Mutating a nanobody against Streptomyces pyridoxamine 5'-phosphate oxidase

The nanobody covered a surface of Streptomyces pyridoxamine 5'-phosphate oxidase formed by a helix, short stretches of strand and the adjoining loops. Every structure described here, and every gain, loss or lack of change in binding, was computed rather than measured.

Target sequence: MLENDAFRILDRQECLRLLAEVPVGRVVYTQQALPAVLPVDFSLDGDASVLLHTSAGSDLVRAVDGVVVAFEADEFTAATRSGWSVIVTGRASVVTDAAEHERLSRTGPRSWTPVRDGVFVRIESELVTGREITGARTTR

Starting nanobody: EVQLVESGGGLVQAGGSLRLSCAASGSIASVKYVGWYRQAPGKQRVVVASILSSGITLYSNSVKGRFTISRDNAKNTVYLQMNSLKPEDTAVYYCWLVGGSDRDYWGQGTQVTVSS

The predicted pose of the binder on its target:
């Protein structure tokens, strides 16, 4: 638990900027009536959405297409007890347009698994919330 | 290595149909990705349809519901069934695939001309 009072609510532009600084987040969704959390590579497609690149046969693809999900990314530094977290909430969909898929294959996220023939999942950035924790104990 | 030969192009009236074929030379057992591109006069080559290694088919918005891509692995052949053709579908159609080494292979193209 952090002992400082330096919680700052981030606006949308700050949140999107911070998301661009990290390569991995977590998708949060419902699978068989249970919460599921899956670490994923991601990138941003402009200001509008989060892009995931994953295998077409994954349980993730089947569970999230057409459904509202959450995506979270963060970065915390233990030495300074500071960092940030951002949550994107929005409708997820599998990219089915061939031209969009080709564009994303050339310019979109690189998978940690080098699979060129995967699929892209788009999470609309319908709600973006974030917090920054500015903490340090300097009594030493 | 792999050569691709398209066939089935030609002149057709609007509303008509054509079936394009793309025959690959030799075995393509490690093919990961196949697709069709088209290039209209004076324009850049753009993707029309593709089959991912998973078997998922993708289509550009301009052809969804009218075109169907398929493959016959026993014949090393990829097909594009084009229905309800429109004059704006007039283009050279290219077969394209990505082999197991991620190398791209392109056919020489087949002309499709749709008259009004």
């Amino acid at each position: 638990m952090l002992e400082n009072d330096a919680f700052r609510i981030l606006d949308r532009q700050e949140c999107l900027r911070l998301l661009a600084e990290v390569p991995v987040g977590r998708v949060v969704y419902t699978q068989q009536a249970l919460p599921a959390v899956l670490p994923v590579d991601f990138s941003l497609d402009g200001d509008a959405s989060v892009l995931l690149h994953t295998s077409a046969g994954s349980d993730l693809v089947r569970a999230v297409d057409g459904v509202v999900v959450a995506f979270e990314a963060d970065e915390f530094t233990a030495a300074t007890r500071s960092g940030w977290s951002v949550i994107v909430t929005g409708r997820a969909s599998v990219v089915t347009d061939a031209a969009e898929h080709e564009r994303l294959s050339r310019t979109g996220p690189r998978s940690w698994t080098p699979v060129r023939d995967g699929v892209f999942v788009r999470i609309e950035s319908e709600l973006v919330t974030g917090r920054e924790i500015t903490g340090a104990r300097t009594t030493r | 290595e792999v050569q691709l030969v398209e066939s089935g192009g030609g002149l057709v009236q609007a509303g008509g149909s054509l079936r394009l074929s793309c025959a690959a030379s030799g075995s393509i057992a490690s093919v990961k990705y196949v697709g069709w591109y088209r290039q209209a006069p004076g324009k850049q080559r753009v993707v029309v349809a593709s089959i991912l290694s998973s078997g998922i088919t993708l289509y550009s918005n301009s052809v969804k519901g009218r075109f169907t891509i398929s493959r016959d692995n026993a014949k090393n052949t990829v097909y594009l069934q084009m229905n309800s053709l429109k004059p704006e579908d007039t283009a050279v159609y290219y077969c394209w695939l990505v082999g197991g080494s991620d190398r791209d292979y392109w056919g020489q193209g087949t002309q499709v001309t749709v008259s009004s």

Residues are numbered sequentially along each chain, not by an antibody scheme. At the start, the binder's CDR2 placed Leu58 against target Thr96, Ala98 and His101, and Ile56 against target Ala56, while Tyr59 hydrogen-bonded to target Ala98, backbone to backbone. In the framework, Val47 touched target Ala98 and Ala99, Tyr37 hydrogen-bonded to target Glu102, and Asn61 made a backbone hydrogen bond with target Asp97. Each round mutated the best binder so far, termed the parent.

In round 1, the binder carrying Ser54Thr, Val98Ala and Asp102Ala was predicted to bind far less readily than the parent. Ser54 had only grazed target Ala56 and Asp117, and the two CDR3 residues had no stable contact. The variant could not be placed reliably on the target, a loss that these sparse contacts did not explain.

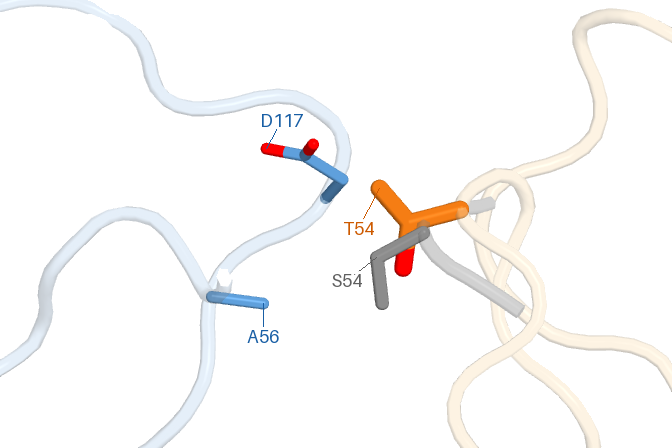
Ser54Thr is shown near target Ala56 and Asp117, with the old side chain gray, the new one orange and target residues blue. These views use one predicted model apiece and draw its polar contacts as dashes; the text counts only contacts that most of the models share.

When Ser53Tyr, Leu58Asp and Trp96His were introduced in round 2, the prediction was severe impairment, with no dependable binding orientation. Ser53 and Trp96 had only brushed target Asp117 and Glu102, respectively, whereas Leu58 had rested on target Thr96, Ala98 and His101. Burying a carboxylate there was probably costly, although its effect was not isolated.

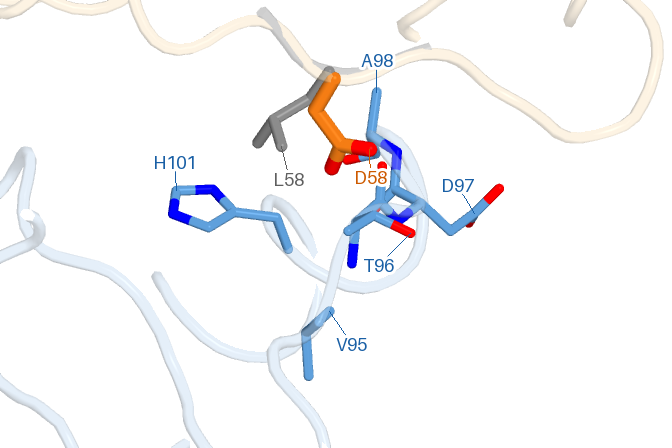
Leu58Asp is overlaid on the parent's pose beside target Thr96, Ala98 and His101.

In round 3, the Asp104Glu form performed worse than the parent in the calculations. Asp104, in CDR3, had no persistent target contact, yet lengthening it by a methylene left the binder's placement uncertain. The contacts offered no reason.

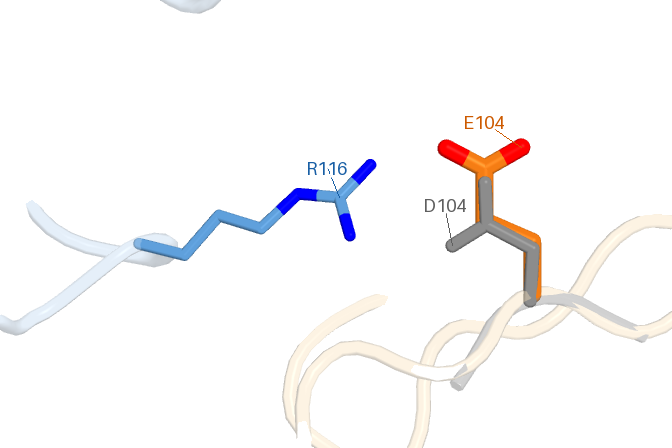
Asp104Glu is overlaid on the parent's pose near target Arg116.

Round 4 put Leu58Phe on the binder, and predicted binding rose sharply. Phenylalanine met the same target residues as leucine, Thr96, Ala98 and His101, so its broader, flat ring probably fitted this junction of loop and helix more closely. Elsewhere, binder Tyr33 gained packing against target Ser105 and binder Leu52 against target Asp117, while Asn61 lost its hydrogen bond to target Asp97. This variant became the parent.

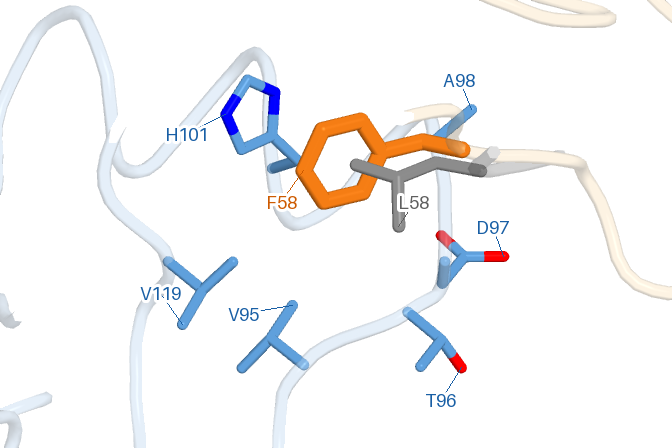
Leu58Phe is shown with target Thr96, Ala98 and His101.

For round 5, our calculations indicated that Tyr33Trp was roughly neutral toward complex formation. Both aromatic side chains at this CDR1 position lay against His101, Glu102 and Ser105 of the target helix. The larger ring found no new partner, and the parent was retained.

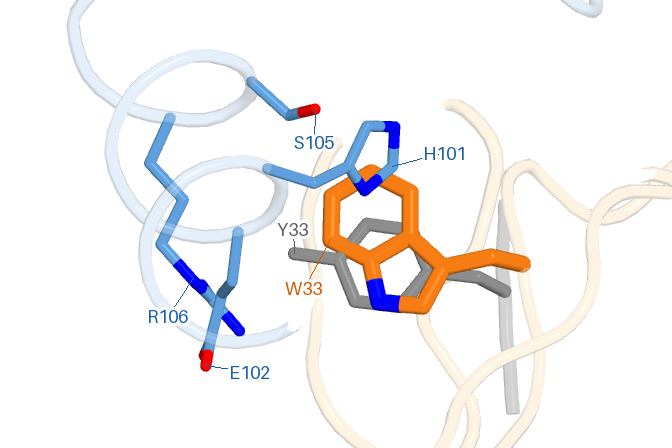
Tyr33Trp is shown with target His101, Glu102 and Ser105.

The round 6 variant, with Ser53Ala, Phe58Asn and Asp104Glu, showed much poorer predicted binding and no well-defined complex. In the parent, Ser53 hydrogen-bonded to target Asp117, and Asp104 now formed a salt bridge with target Arg106. Alanine removed a hydroxyl, glutamate lengthened the bridging side chain, and asparagine replaced the packed ring with a small polar amide. Any of these could have contributed.

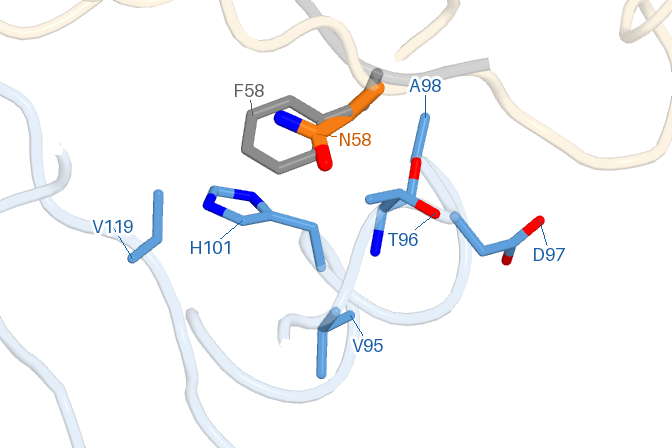
Phe58Asn is shown with target Thr96, Ala98 and His101.

Given Lys32Glu, Ile56Tyr and Phe58Leu in round 7, the binder was expected to engage the target far less readily. Binder position 32 traded a glancing contact with target Ser105 for one with Asp117, and Tyr56 reached target Val119 as well as Ala56. Leu58 kept the ring's partners but reversed the mutation of round 4, making it a likely source of the loss.

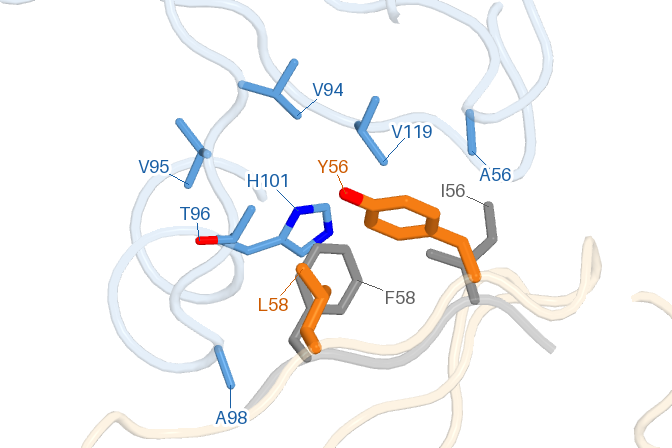
Phe58Leu and Ile56Tyr are shown with target Ala56, Thr96, His101 and Val119.

With Phe58Leu, Tyr59Arg and Asp104Ser introduced in round 8, the computed verdict was a large impairment, and the binder had no reliable placement. The parent's Tyr59 had paired its backbone with that of target Thr96 and Ala98, an arrangement arginine might have disturbed indirectly. Serine lacked the charge to bridge to target Arg106, and the Phe58 ring was also gone, so no single cause could be assigned.

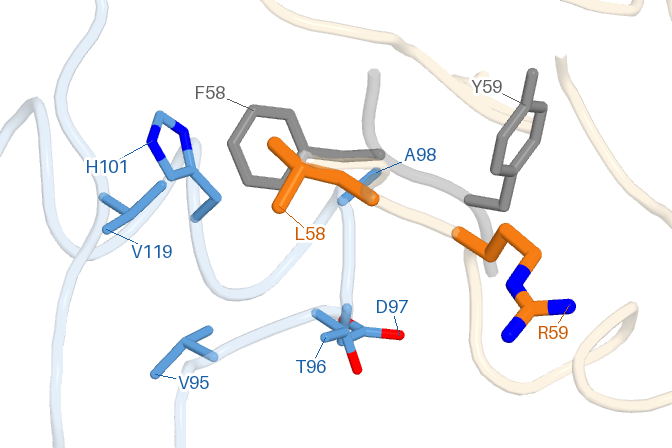
Phe58Leu and Tyr59Arg are shown with target Thr96, Asp97, Ala98 and His101.

In round 9, the form bearing Lys32Glu, Ser54Tyr and Phe58Leu was predicted to perform far worse than the parent. Glu32 formed a salt bridge with target Arg116, binder position 54 shifted from target Asp117 to Ala56 and Gly57, and Leu58 kept the same neighbors. Binder Leu52 gained contact with target His101, and Asn61 recovered its bond to target Asp97. However, binder Tyr33, Trp96 and Asp104 lost their respective contacts with target Ser105, Glu102 and Arg106. The gains apparently did not make up for the missing ring and the reduced contact with the helix.

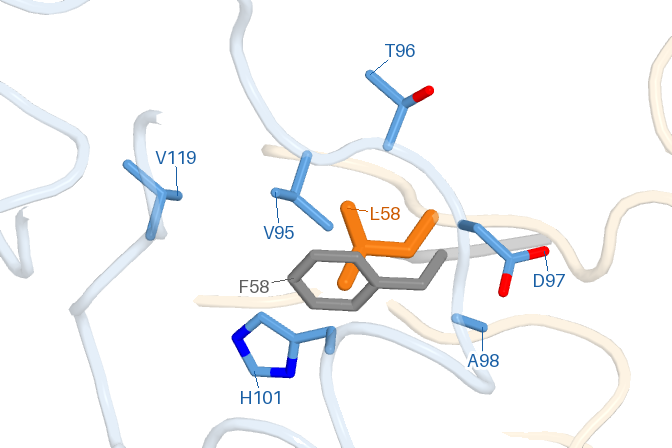
Phe58Leu is shown with target Thr96, Asp97, Ala98 and His101.

Round 10 placed Ser54Asp, Ile56Tyr and Phe58Gly on the binder, and modelled binding fell steeply. The complex was too uncertain to show whether Tyr56 still met target Ala56. Glycine left no side chain to cover target Thr96, Ala98 and His101, and Asp54 may have been repelled by target Asp117, against which the serine had rested.

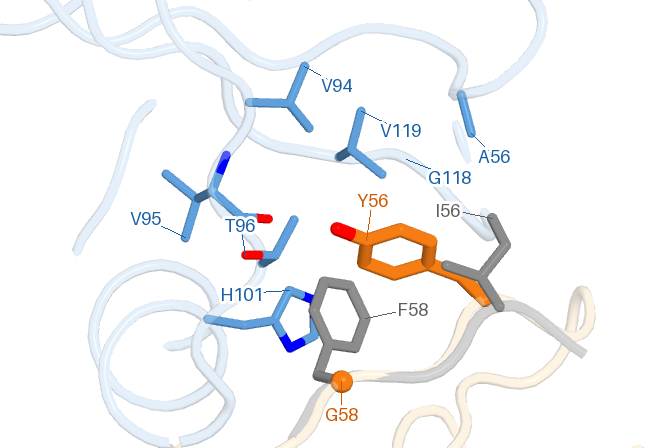
Phe58Gly and Ile56Tyr are overlaid on the parent's pose near target Ala56, Thr96, His101 and Val119.

Calculations for round 11 indicated that Leu52Tyr, Ser54Pro and Tyr59Leu together strongly disfavored complex formation. No trustworthy orientation emerged, even with Phe58 present. Leu52 and Ser54 had both packed against target Asp117, where a bulkier ring or a rigid proline could have distorted CDR2. Replacing Tyr59 might also have unsettled its backbone pairing with the target.

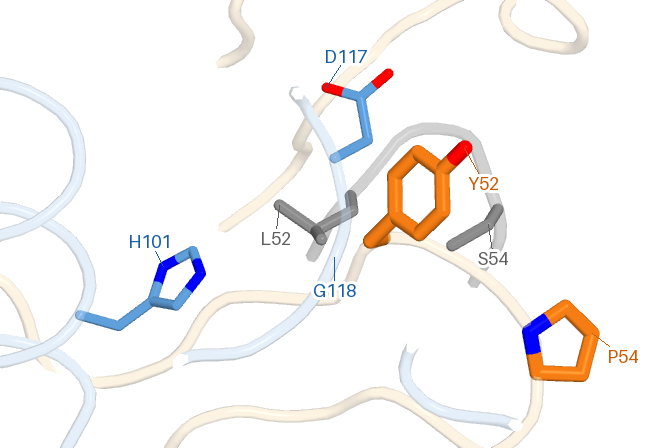
Leu52Tyr and Ser54Pro are shown with target His101, Asp117 and Gly118.

The round 12 variant, combining Ile56Phe, Phe58Leu and Asp104Glu, showed far weaker computed binding. Phe56 extended beyond target Ala56 to Val94 and Val119, and Leu58 retained its usual partners, but Glu104 did not preserve the salt bridge to target Arg106. Binder Trp96 lost its packing with target Glu102, and Tyr33 exchanged packing for a hydrogen bond at target Ser105. The mutations at binder positions 58 and 104 were plausible causes, given rounds 3 and 4.

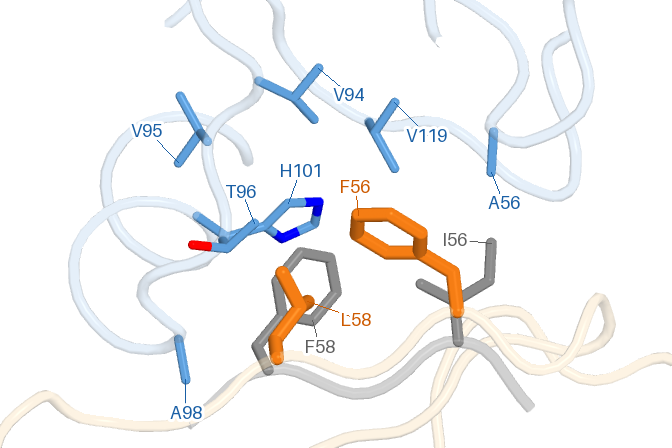
Phe58Leu and Ile56Phe are shown with target Ala56, Val94, His101 and Val119.

Carrying Phe58Trp alone in round 13, the binder was predicted to associate far less readily and could not be positioned with confidence. The indole was probably too large, or poorly shaped, for the space beside target Thr96, Ala98 and His101. Aromatic character alone appeared insufficient.

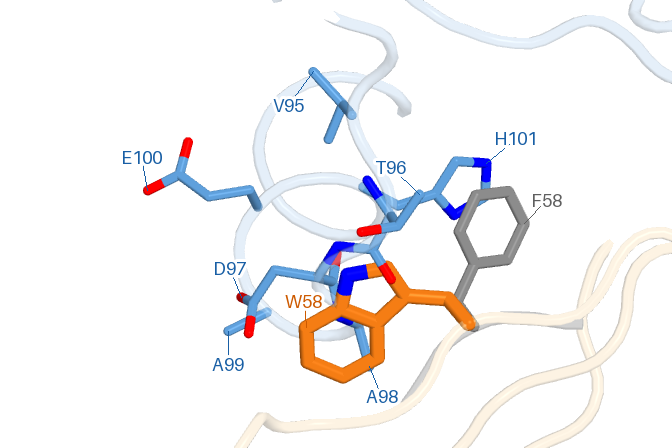
Phe58Trp is overlaid on the parent's pose beside target Thr96, Ala98 and His101.

When round 14 introduced Ser53Thr, Thr57Ala and Phe58Leu, the prediction was a major impairment. Thr53 still hydrogen-bonded to target Asp117 but lost the backbone bond that serine had also made. Binder position 57 had no lasting contact in either form. Leu58 touched the same residues as the ring, although round 4 suggested that it fitted them less well.

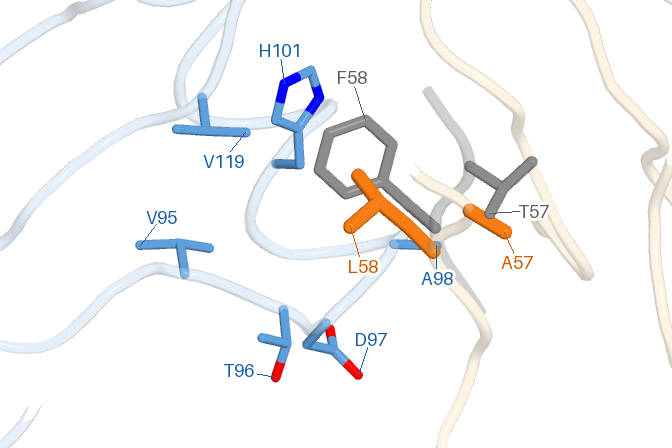
Phe58Leu and Thr57Ala are shown with target Thr96, Ala98 and His101.

In round 15, the form with Tyr33Arg, Ile56Phe and Ser101Tyr was predicted to bind better than the parent. Arg33 gave up tyrosine's packing against target His101 and Ser105 but stayed against Glu102 and formed a salt bridge with it, despite the nearby positive charge of target Arg106. Phe56 spread from target Ala56 onto Val94, Thr96 and Val119, a largely nonpolar patch suited to a phenyl ring. Binder Val47 gained contact with target Glu102, while Tyr101 in CDR3, like the serine before it, made no stable contact. The salt bridge and wider packing were plausible contributors, but neither was isolated. All three mutations were kept.

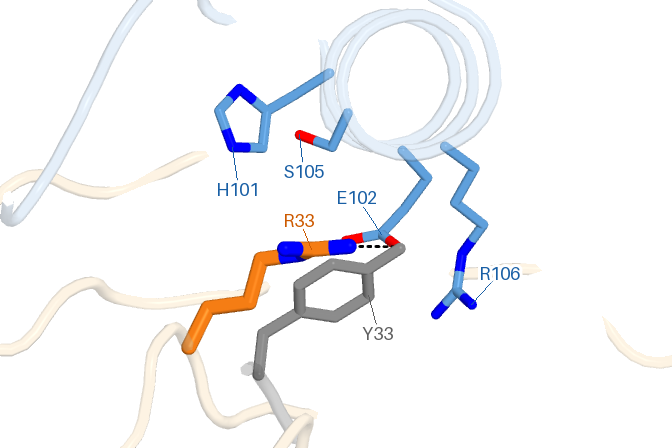
Tyr33Arg is shown with target His101, Glu102, Ser105 and Arg106.

The best design overall thus carried Tyr33Arg, Ile56Phe, Leu58Phe and Ser101Tyr. Its interface was modelled with confidence, and its predicted binding was far better than that of the starting nanobody.

Final sequence: EVQLVESGGGLVQAGGSLRLSCAASGSIASVKRVGWYRQAPGKQRVVVASILSSGFTFYSNSVKGRFTISRDNAKNTVYLQMNSLKPEDTAVYYCWLVGGYDRDYWGQGTQVTVSS

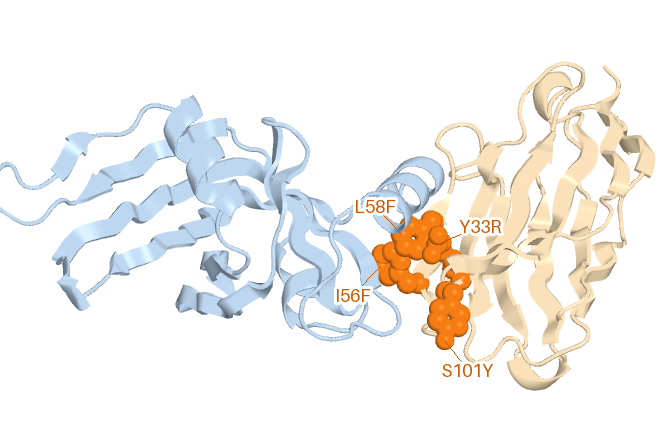
The final complex is shown with the target pale blue, the binder pale orange and the side chains that differ from the start as orange spheres.

Taken together, the predictions most clearly favored phenylalanine at binder position 58, seated on target Val95, Thr96, Ala98 and His101. Leucine and tryptophan were each much poorer, and aspartate, asparagine and glycine appeared only in combinations that fared badly. The rest of the favored CDR2 had Leu52 and the small, hydrogen-bonding Ser53 and Ser54 at target Asp117, with the Tyr59 backbone paired to target Thr96 and Ala98. A phenyl ring at binder position 56 suited the patch around target Val94 and Val119, although it was tested only in combination and did not offset losses elsewhere.

Around this core, the favored design paired opposite charges: binder Arg33 with target Glu102, binder Asp104 with target Arg106, and binder Asp102 with target Arg110. Binder position 33 also accepted aromatic side chains. The predictions argued against replacing Phe58 or lengthening Asp104 and, less certainly, against bulky, acidic or rigid replacements for the serines facing target Asp117.